# Reading a minibinder's interface with an SbtR-like domain

Our target was a transcriptional regulator SbtR-like C-terminal domain-containing protein, with this sequence: MAEPAEPAVVRLRAALRTFAEIQYDSARHHGGELAALLHSGEHVDRARQRLREFVENLIAEAAQDGDLRDDVAAGELAGYCLHALTAAGTVDSHDAVHRLVAVTLAGLGTPAPPP

We started from this 82-residue minibinder: GAEEELYRLAQSPDFKRRFRRMARRFDNPYVRYLAEQKDPAAAFIDILLEYFDNPEKLRYLSEGGDQMFLFLIAFFLFLPAA

The site was largely helical. It offered hydrophobic surface around target F19, I22, L34, L38, A47, L51 and F54, along with charged and polar residues such as R11, D25, H29, H43 and R50. The binder laid helix 6 along it, with further contacts from helices 1, 2, 4 and 5.

Every structure and binding outcome we'll discuss was computed, and none was measured. In each round, a script chose mutations to make in the best design so far.

## Round 1: F26H and A74M

Binder F26, in helix 2, rested against target T18 and E21, while A74, in helix 6, touched target I22. Changing them to histidine and methionine probably impaired binding, and we kept the starting design.

The model could not place this variant reliably. Methionine may have crowded a spot suited to alanine, or histidine may have been too polar, but the pair did not tell us which.

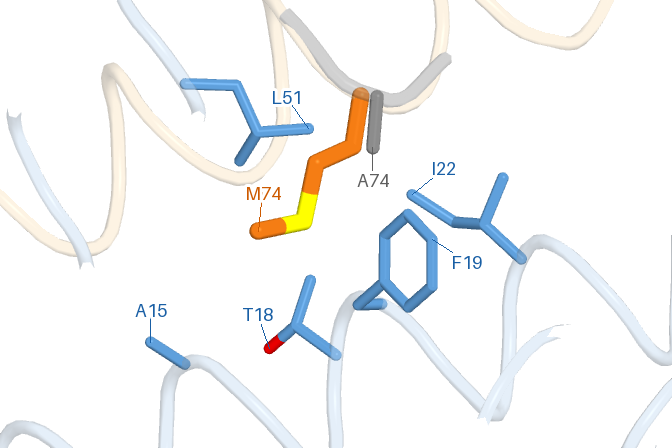
A74M is shown near target A15, T18, F19, I22 and L51, with the old side chain gray, the new one orange and target residues blue. Here and below, any dashes link polar atoms that lie close in one sampled model; the text counts only contacts that most of the models share.

## Round 2: A81V

Binder A81, in the loop at the chain's end, only grazed target A35. Here's what A81V did in the prediction: it left affinity about unchanged. We stayed with the starting design.

The variant's pose was uncertain, so we could not say whether the larger valine found anything to touch.

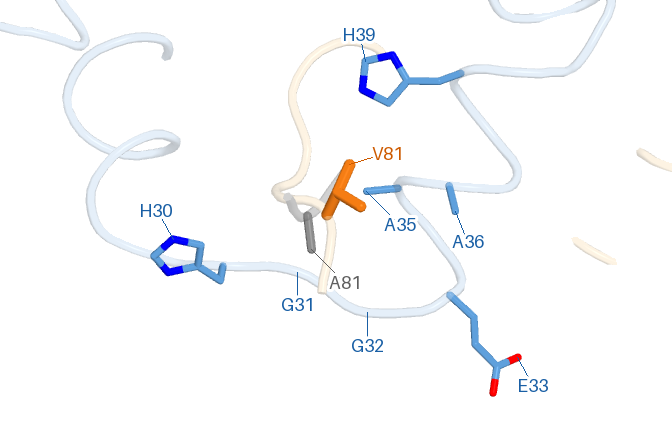
A81V is shown with the target's H30 to E33 stretch, A35, A36 and H39.

## Round 3: D66E

Binder D66, in helix 6, formed a salt bridge with target R11 and leaned on target F54. Per the model, binding after D66E moved upward, and this became the best design so far.

Glutamate kept both partners. Elsewhere, binder Y51 and L58 engaged target R50, and binder E63 reached target R11, although binder R18 and L70 lost touch points at target S26 and L51. The extra methylene may have preserved the charge pair while letting the helix settle more comfortably.

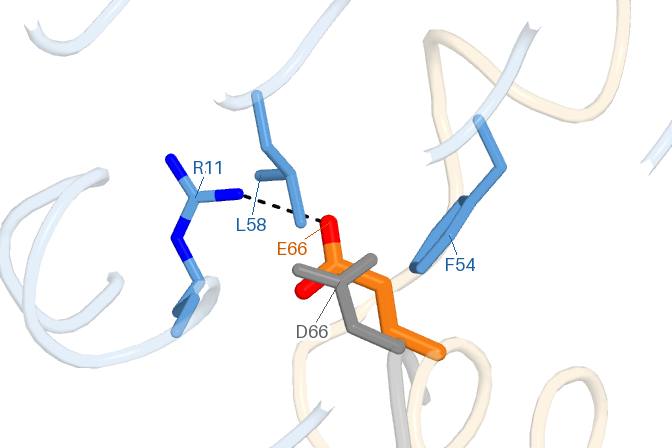
D66E is shown beside target R11, F54 and L58.

## Round 4: L9M and R21F

Binder L9, in helix 1, lay against target L34, L37 and L38. By now binder R21, in helix 2, only brushed target D25 and H29. The model flagged L9M with R21F as a possible affinity gain, and we carried both forward.

Methionine touched the target leucines more lightly, while phenylalanine settled against target H29. Binder R25 also gained a salt bridge with target D25. An aromatic ring plausibly suited the histidine better than a loosely engaged arginine, though neither mutation was tested alone.

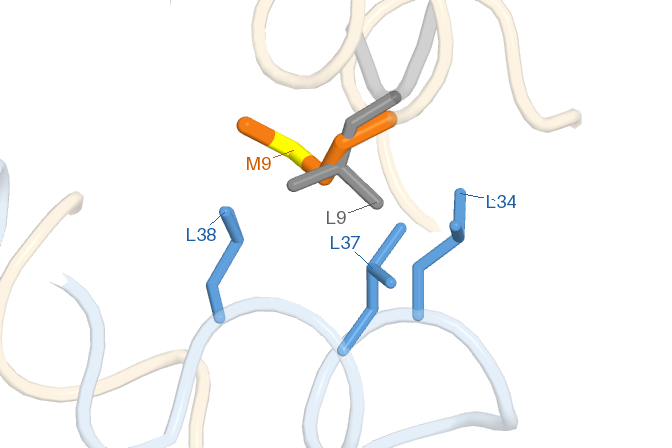
L9M is shown facing target L34, L37 and L38.

## Round 5: L6F and L49A

Binder L6, in helix 1, pressed on target H43, which binder L49, in helix 4, just reached. L6F and L49A, when placed in the best design so far, shifted predicted binding sharply for the worse. We dropped both.

No dependable arrangement emerged. The ring may have been too bulky beside the histidine, or shortening the other leucine may have weakened the binder's own core.

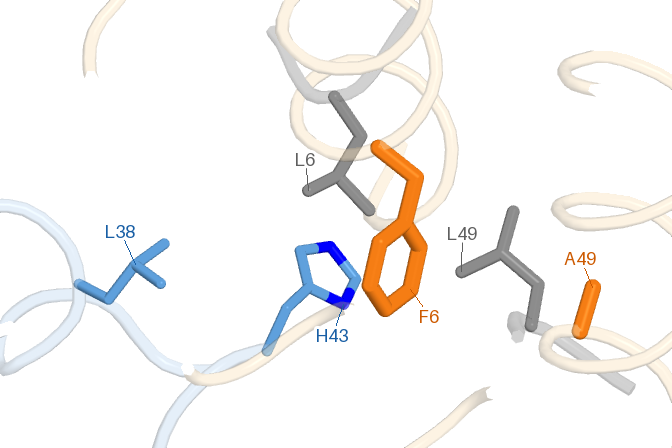
L6F and L49A are shown near target L38 and H43.

## Round 6: A2L and S12P

Binder A2, in helix 1, touched target H43 and shared a backbone hydrogen bond with it. Binder S12, in the following loop, skimmed target L34. Against the target, the A2L and S12P form was predicted to perform far worse than the best design so far, and was set aside.

Its placement was unresolved. Leucine may not have fitted so close to the target, or proline may have forced the loop into an unsuitable shape.

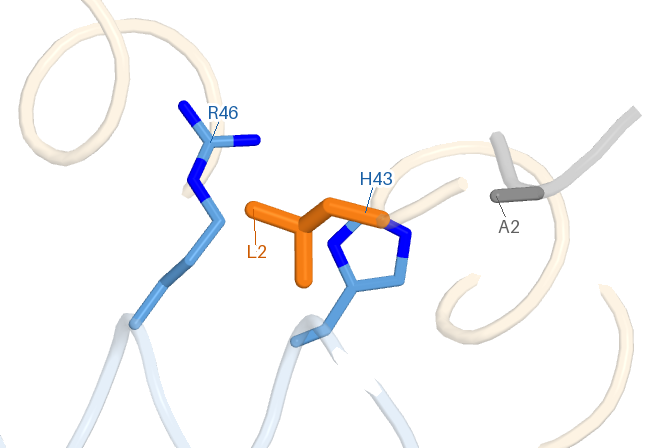
A2L is shown near target H43 and R46, with the variant superimposed on the earlier design's pose.

## Round 7: R18K and E66D

Binder R18, in helix 2, lay against target H29, and binder E66 held target R11 and F54. R18K with E66D probably impaired binding severely, so neither was kept.

The model found no convincing pose, although both charges were preserved. Returning to aspartate undid round 3's gain, and lysine lacks the flat guanidinium group that can lie against a histidine. Side-chain length and shape therefore seemed to matter beyond charge.

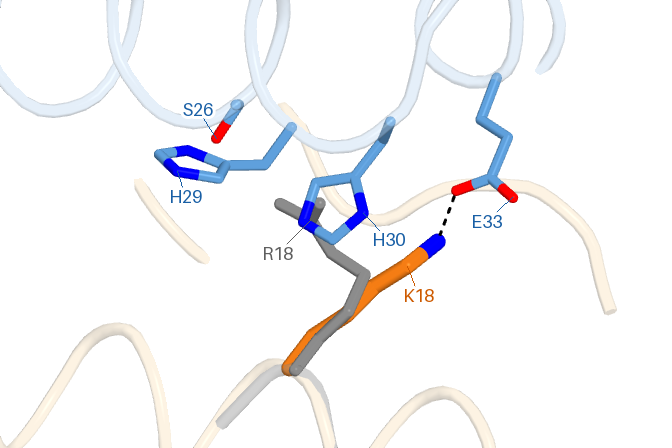
R18K is shown near target S26, H29, H30 and E33.

## Round 8: E3P and F78A

Binder E3, at the start of helix 1, hardly reached target H43. Binder F78, in helix 6, sat against target F19, I22, Q23 and S26. Here's what E3P and F78A did together: they raised predicted affinity, giving a new best design so far.

Proline remained peripheral, and alanine only grazed target I22 and S26. Meanwhile binder D14 and R18 reached target L34, and binder F26 reached target I22, as some helix 6 contacts disappeared. Removing the ring may have let the binder reseat, and proline is often comfortable in a helix's first turn. Either could have contributed.

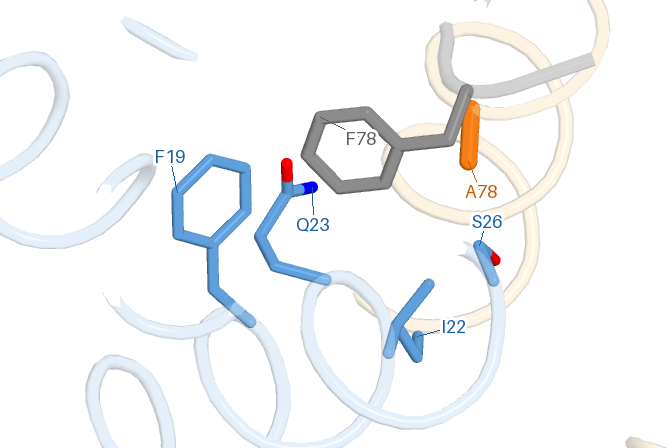
F78A is shown with target F19, I22, Q23 and S26.

## Round 9: S12N and L70I

Binder S12 still skimmed target L34, while binder L70, in helix 6, now rested on target A15 and T18. Per the model, S12N with L70I moved binding upward, and we adopted both.

Asparagine lay against target L34 and L37. Isoleucine kept leucine's partners and added target F19 and F54, suggesting that its branching suited this hydrophobic patch. Binder E5 also reached target H43, although binder D14 drew near the like-charged target E33. Both mutated residues gained contacts, so we could not divide the credit.

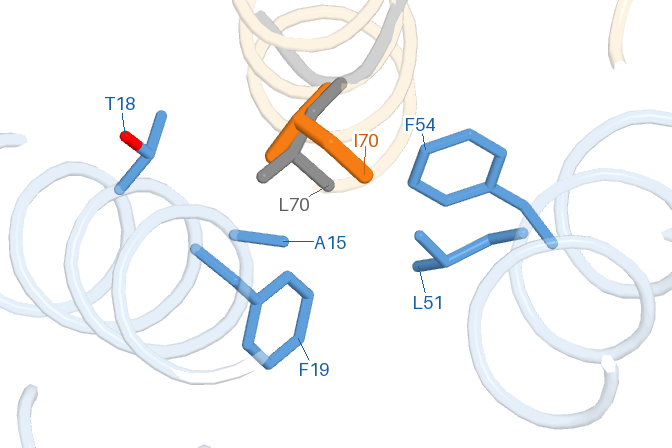
L70I is shown among target A15, T18, F19, L51 and F54.

## Round 10: Q67H and F69G

Both positions were in binder helix 6. Q67 had no lasting partner, whereas F69 lay across target R50, L51 and F54. The flag on Q67H with F69G was a possible large affinity loss, and we discarded the pair.

The complex could not be modelled with confidence. Glycine was the likelier culprit, since it removed a broad hydrophobic surface and tends to destabilize helices, but it was not isolated.

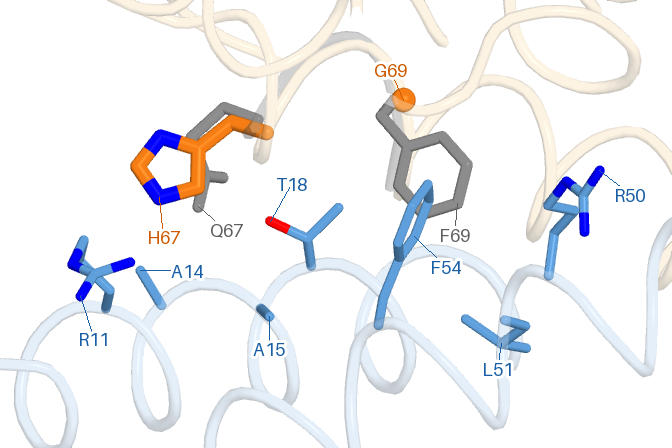
F69G and Q67H are shown with target R11, A15, T18, R50, L51 and F54.

## Round 11: F26H

Binder F26 was resting on target T18. F26H, placed alone in the best design so far, shifted modelled binding unfavorably, so phenylalanine stayed.

Histidine formed a hydrogen bond to target T18, but binder R25 lost its salt bridge with target D25, and binder I70 left target F19. The new bond apparently did not repay the lost nonpolar packing. This mutation may also have contributed to round 1's result.

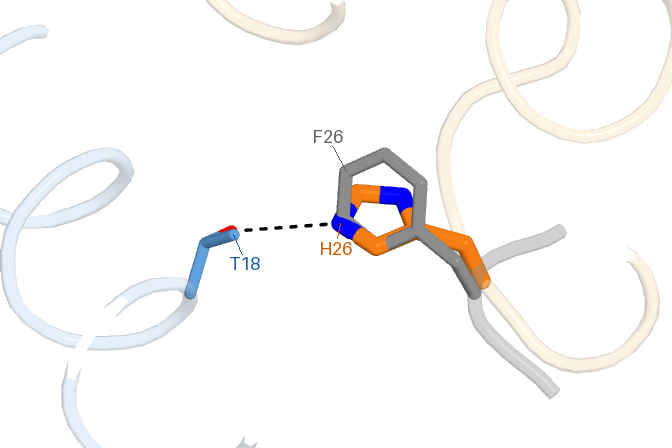
F26H is shown next to target T18.

## Round 12: E5M and A82E

Binder E5, in helix 1, touched target L38 and H43 and hydrogen-bonded to the backbone of target H39. The binder's terminal A82 lightly brushed target H30. The E5M and A82E form performed worse in the model than the best design so far, and we let it go.

Methionine only grazed target L38, and the new terminal glutamate found no stable partner. Binder N12 also left target L37. Losing the polar anchor at position 5 seemed the likelier cause.

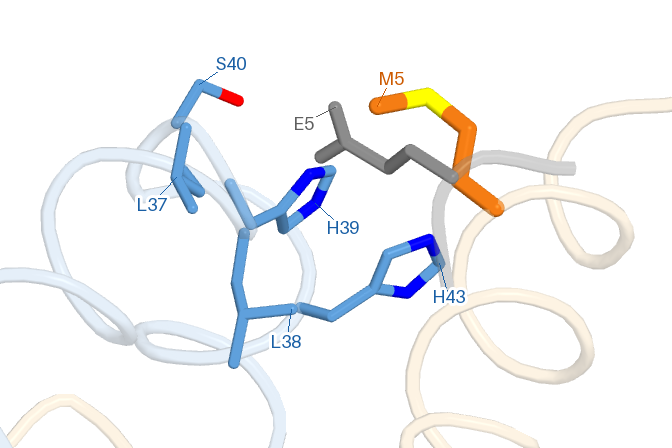
E5M is shown near target L37, L38, H39, S40 and H43.

## Round 13: R18L and E66L

Binder R18 lay against target H29 and hydrogen-bonded to its backbone, while binder E66 still paired with target R11 and touched F54. Replacing both with leucine probably impaired binding greatly, and the originals stayed.

No trustworthy pose was obtained. Leucine could supply neither the hydrogen bond nor the salt bridge, which offered a plausible reason. As in round 7, these positions changed together, so their separate importance remained unknown.

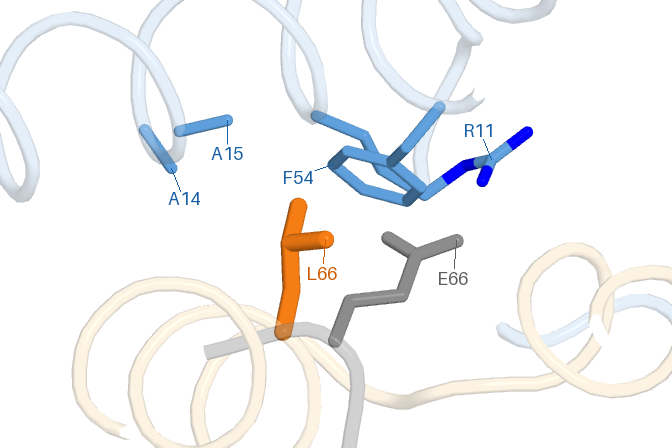
E66L is shown beside target R11, A14, A15 and F54.

## Round 14: F69L and L77V

In binder helix 6, F69 covered target R50, L51 and F54, and L77 met target A47 and R48. Here's what F69L and L77V did: they lowered predicted affinity, and neither went forward.

Valine kept both partners, but the new leucine retained only target F54. Binder Y51 and L58 also lost target R50, despite some new contacts along helix 6. Together with round 10, this suggested that the ring at position 69 helped organize the packing around that arginine, though valine may have cost something too.

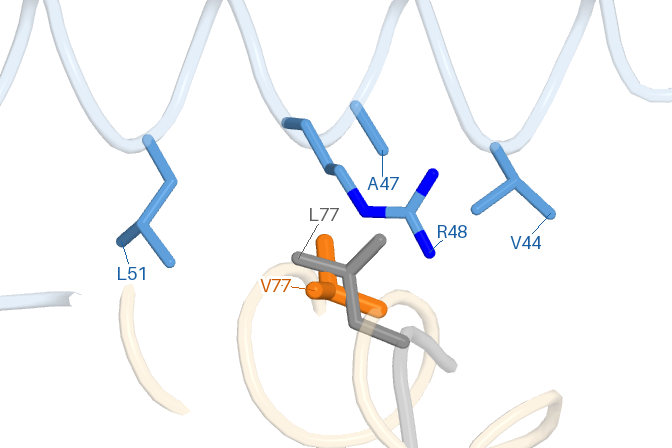
L77V is shown with target V44, A47, R48 and L51.

## Round 15: I70L and F71M

Binder I70 contacted target A15, T18, F19 and F54, and its helix 6 neighbor F71 rested on target I22. Per the model, binding after I70L and F71M moved steeply downward. We kept I70 and F71.

Leucine lost target F19, and methionine only brushed target T18 and I22. Far away, binder E5 lost its hold on target L38, H39 and H43. Looser packing here may have shifted the whole binder, but earlier designs had tolerated leucine, so it was unlikely to be the whole explanation.

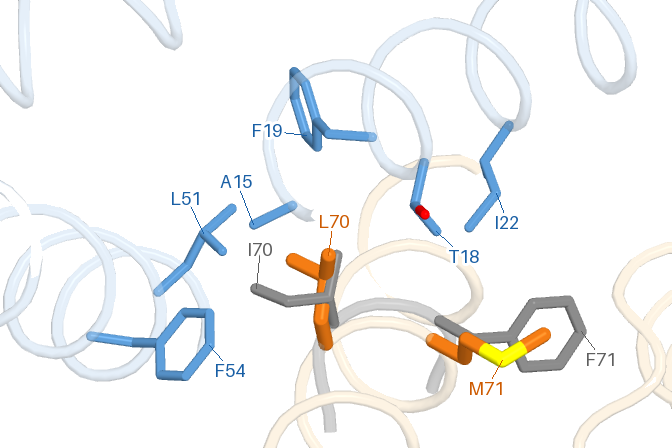
I70L and F71M are shown with target A15, T18, F19, I22, L51 and F54.

## Round 16: Y51E

Binder Y51, in helix 4, shared a backbone hydrogen bond with target R50. The model flagged Y51E as a possible large affinity loss, and tyrosine stayed.

Glutamate did make a salt bridge with target R50, yet binder E5 again lost target L38, H39 and H43. The local contacts did not explain the drop. Perhaps the tyrosine ring supported the binder's fold, keeping its helices in position.

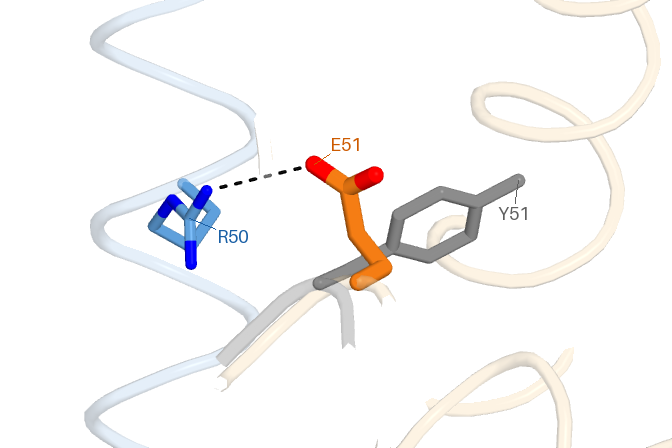
Y51E is shown beside target R50.

## Round 17: P80V

Binder P80, at the end of helix 6, made only glancing contact with target A35 and V44. P80V, when placed in the best design so far, favorably shifted predicted binding, and we kept it.

Valine nestled against target A35 and L38. Binder E5 gained a hydrogen bond to target H39, binder L6 reached target L38, and binder D14 moved away from target E33. Valine probably filled this hydrophobic corner better, and it restored a backbone NH for the helix.

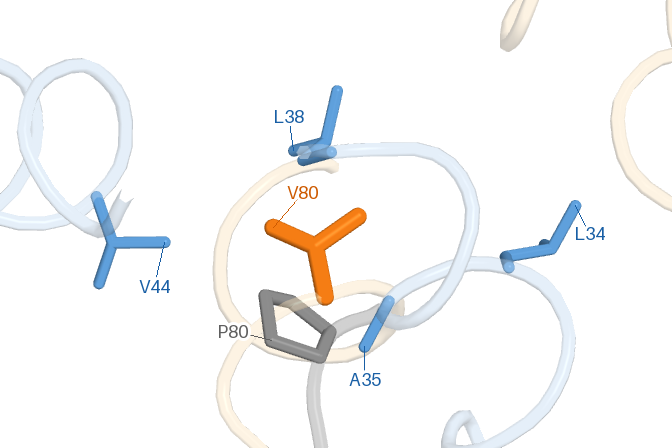
P80V is shown among target L34, A35, L38 and V44.

## What this target wants from a binder

Round 17 gave the overall best design, carrying E3P, L9M, S12N, R21F, D66E, L70I, F78A and P80V. Its predicted binding was far better than the start's, with a confidently modelled interface.

Its sequence was: GAPEELYRMAQNPDFKRRFRFMARRFDNPYVRYLAEQKDPAAAFIDILLEYFDNPEKLRYLSEGGEQMFIFLIAFFLALVAA

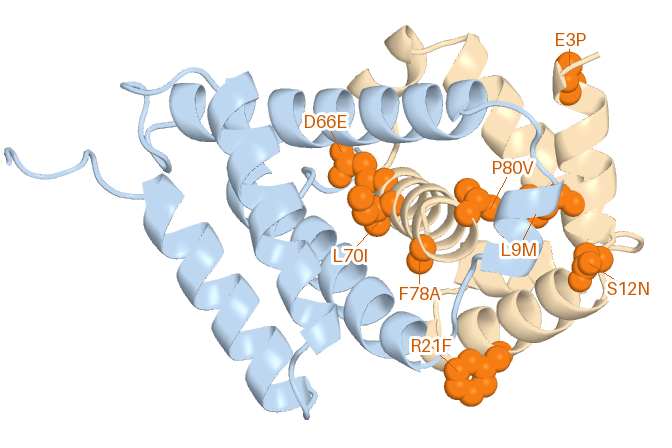
The final complex is shown with the target pale blue, the binder pale orange and side chains that differ from the start as orange spheres.

The predictions favored a closely fitted hydrophobic face on binder helix 6: aromatic F69 over target R50, L51 and F54, branched I70 against target A15 and T18, F71 on target I22, and V80 beside target A35 and L38. Binder I73, F76 and L77 packed around target A47, though 73 and 76 were never varied. Small residues at binder 74 and 78 and a nonpolar ring at 26 completed the favored pattern.

Around that face, the predictions favored binder E66 pairing with target R11, binder E5 bonding to target H39 and H43, and binder R18 against target H29. Binder L6, M9 and N12 covered the target's L34, L37 and L38 patch. The clearest single-mutation support was for F26, Y51, E66 and V80, while the other preferences rested on paired changes.

The predictions argued against stripping polar anchors, shrinking the rings at binder 69 and 71, and trading an aromatic residue for a new hydrogen bond or salt bridge. Added bulk near target H43 was also suspect. What they favored was side chains that fitted locally while leaving the rest of the interface seated.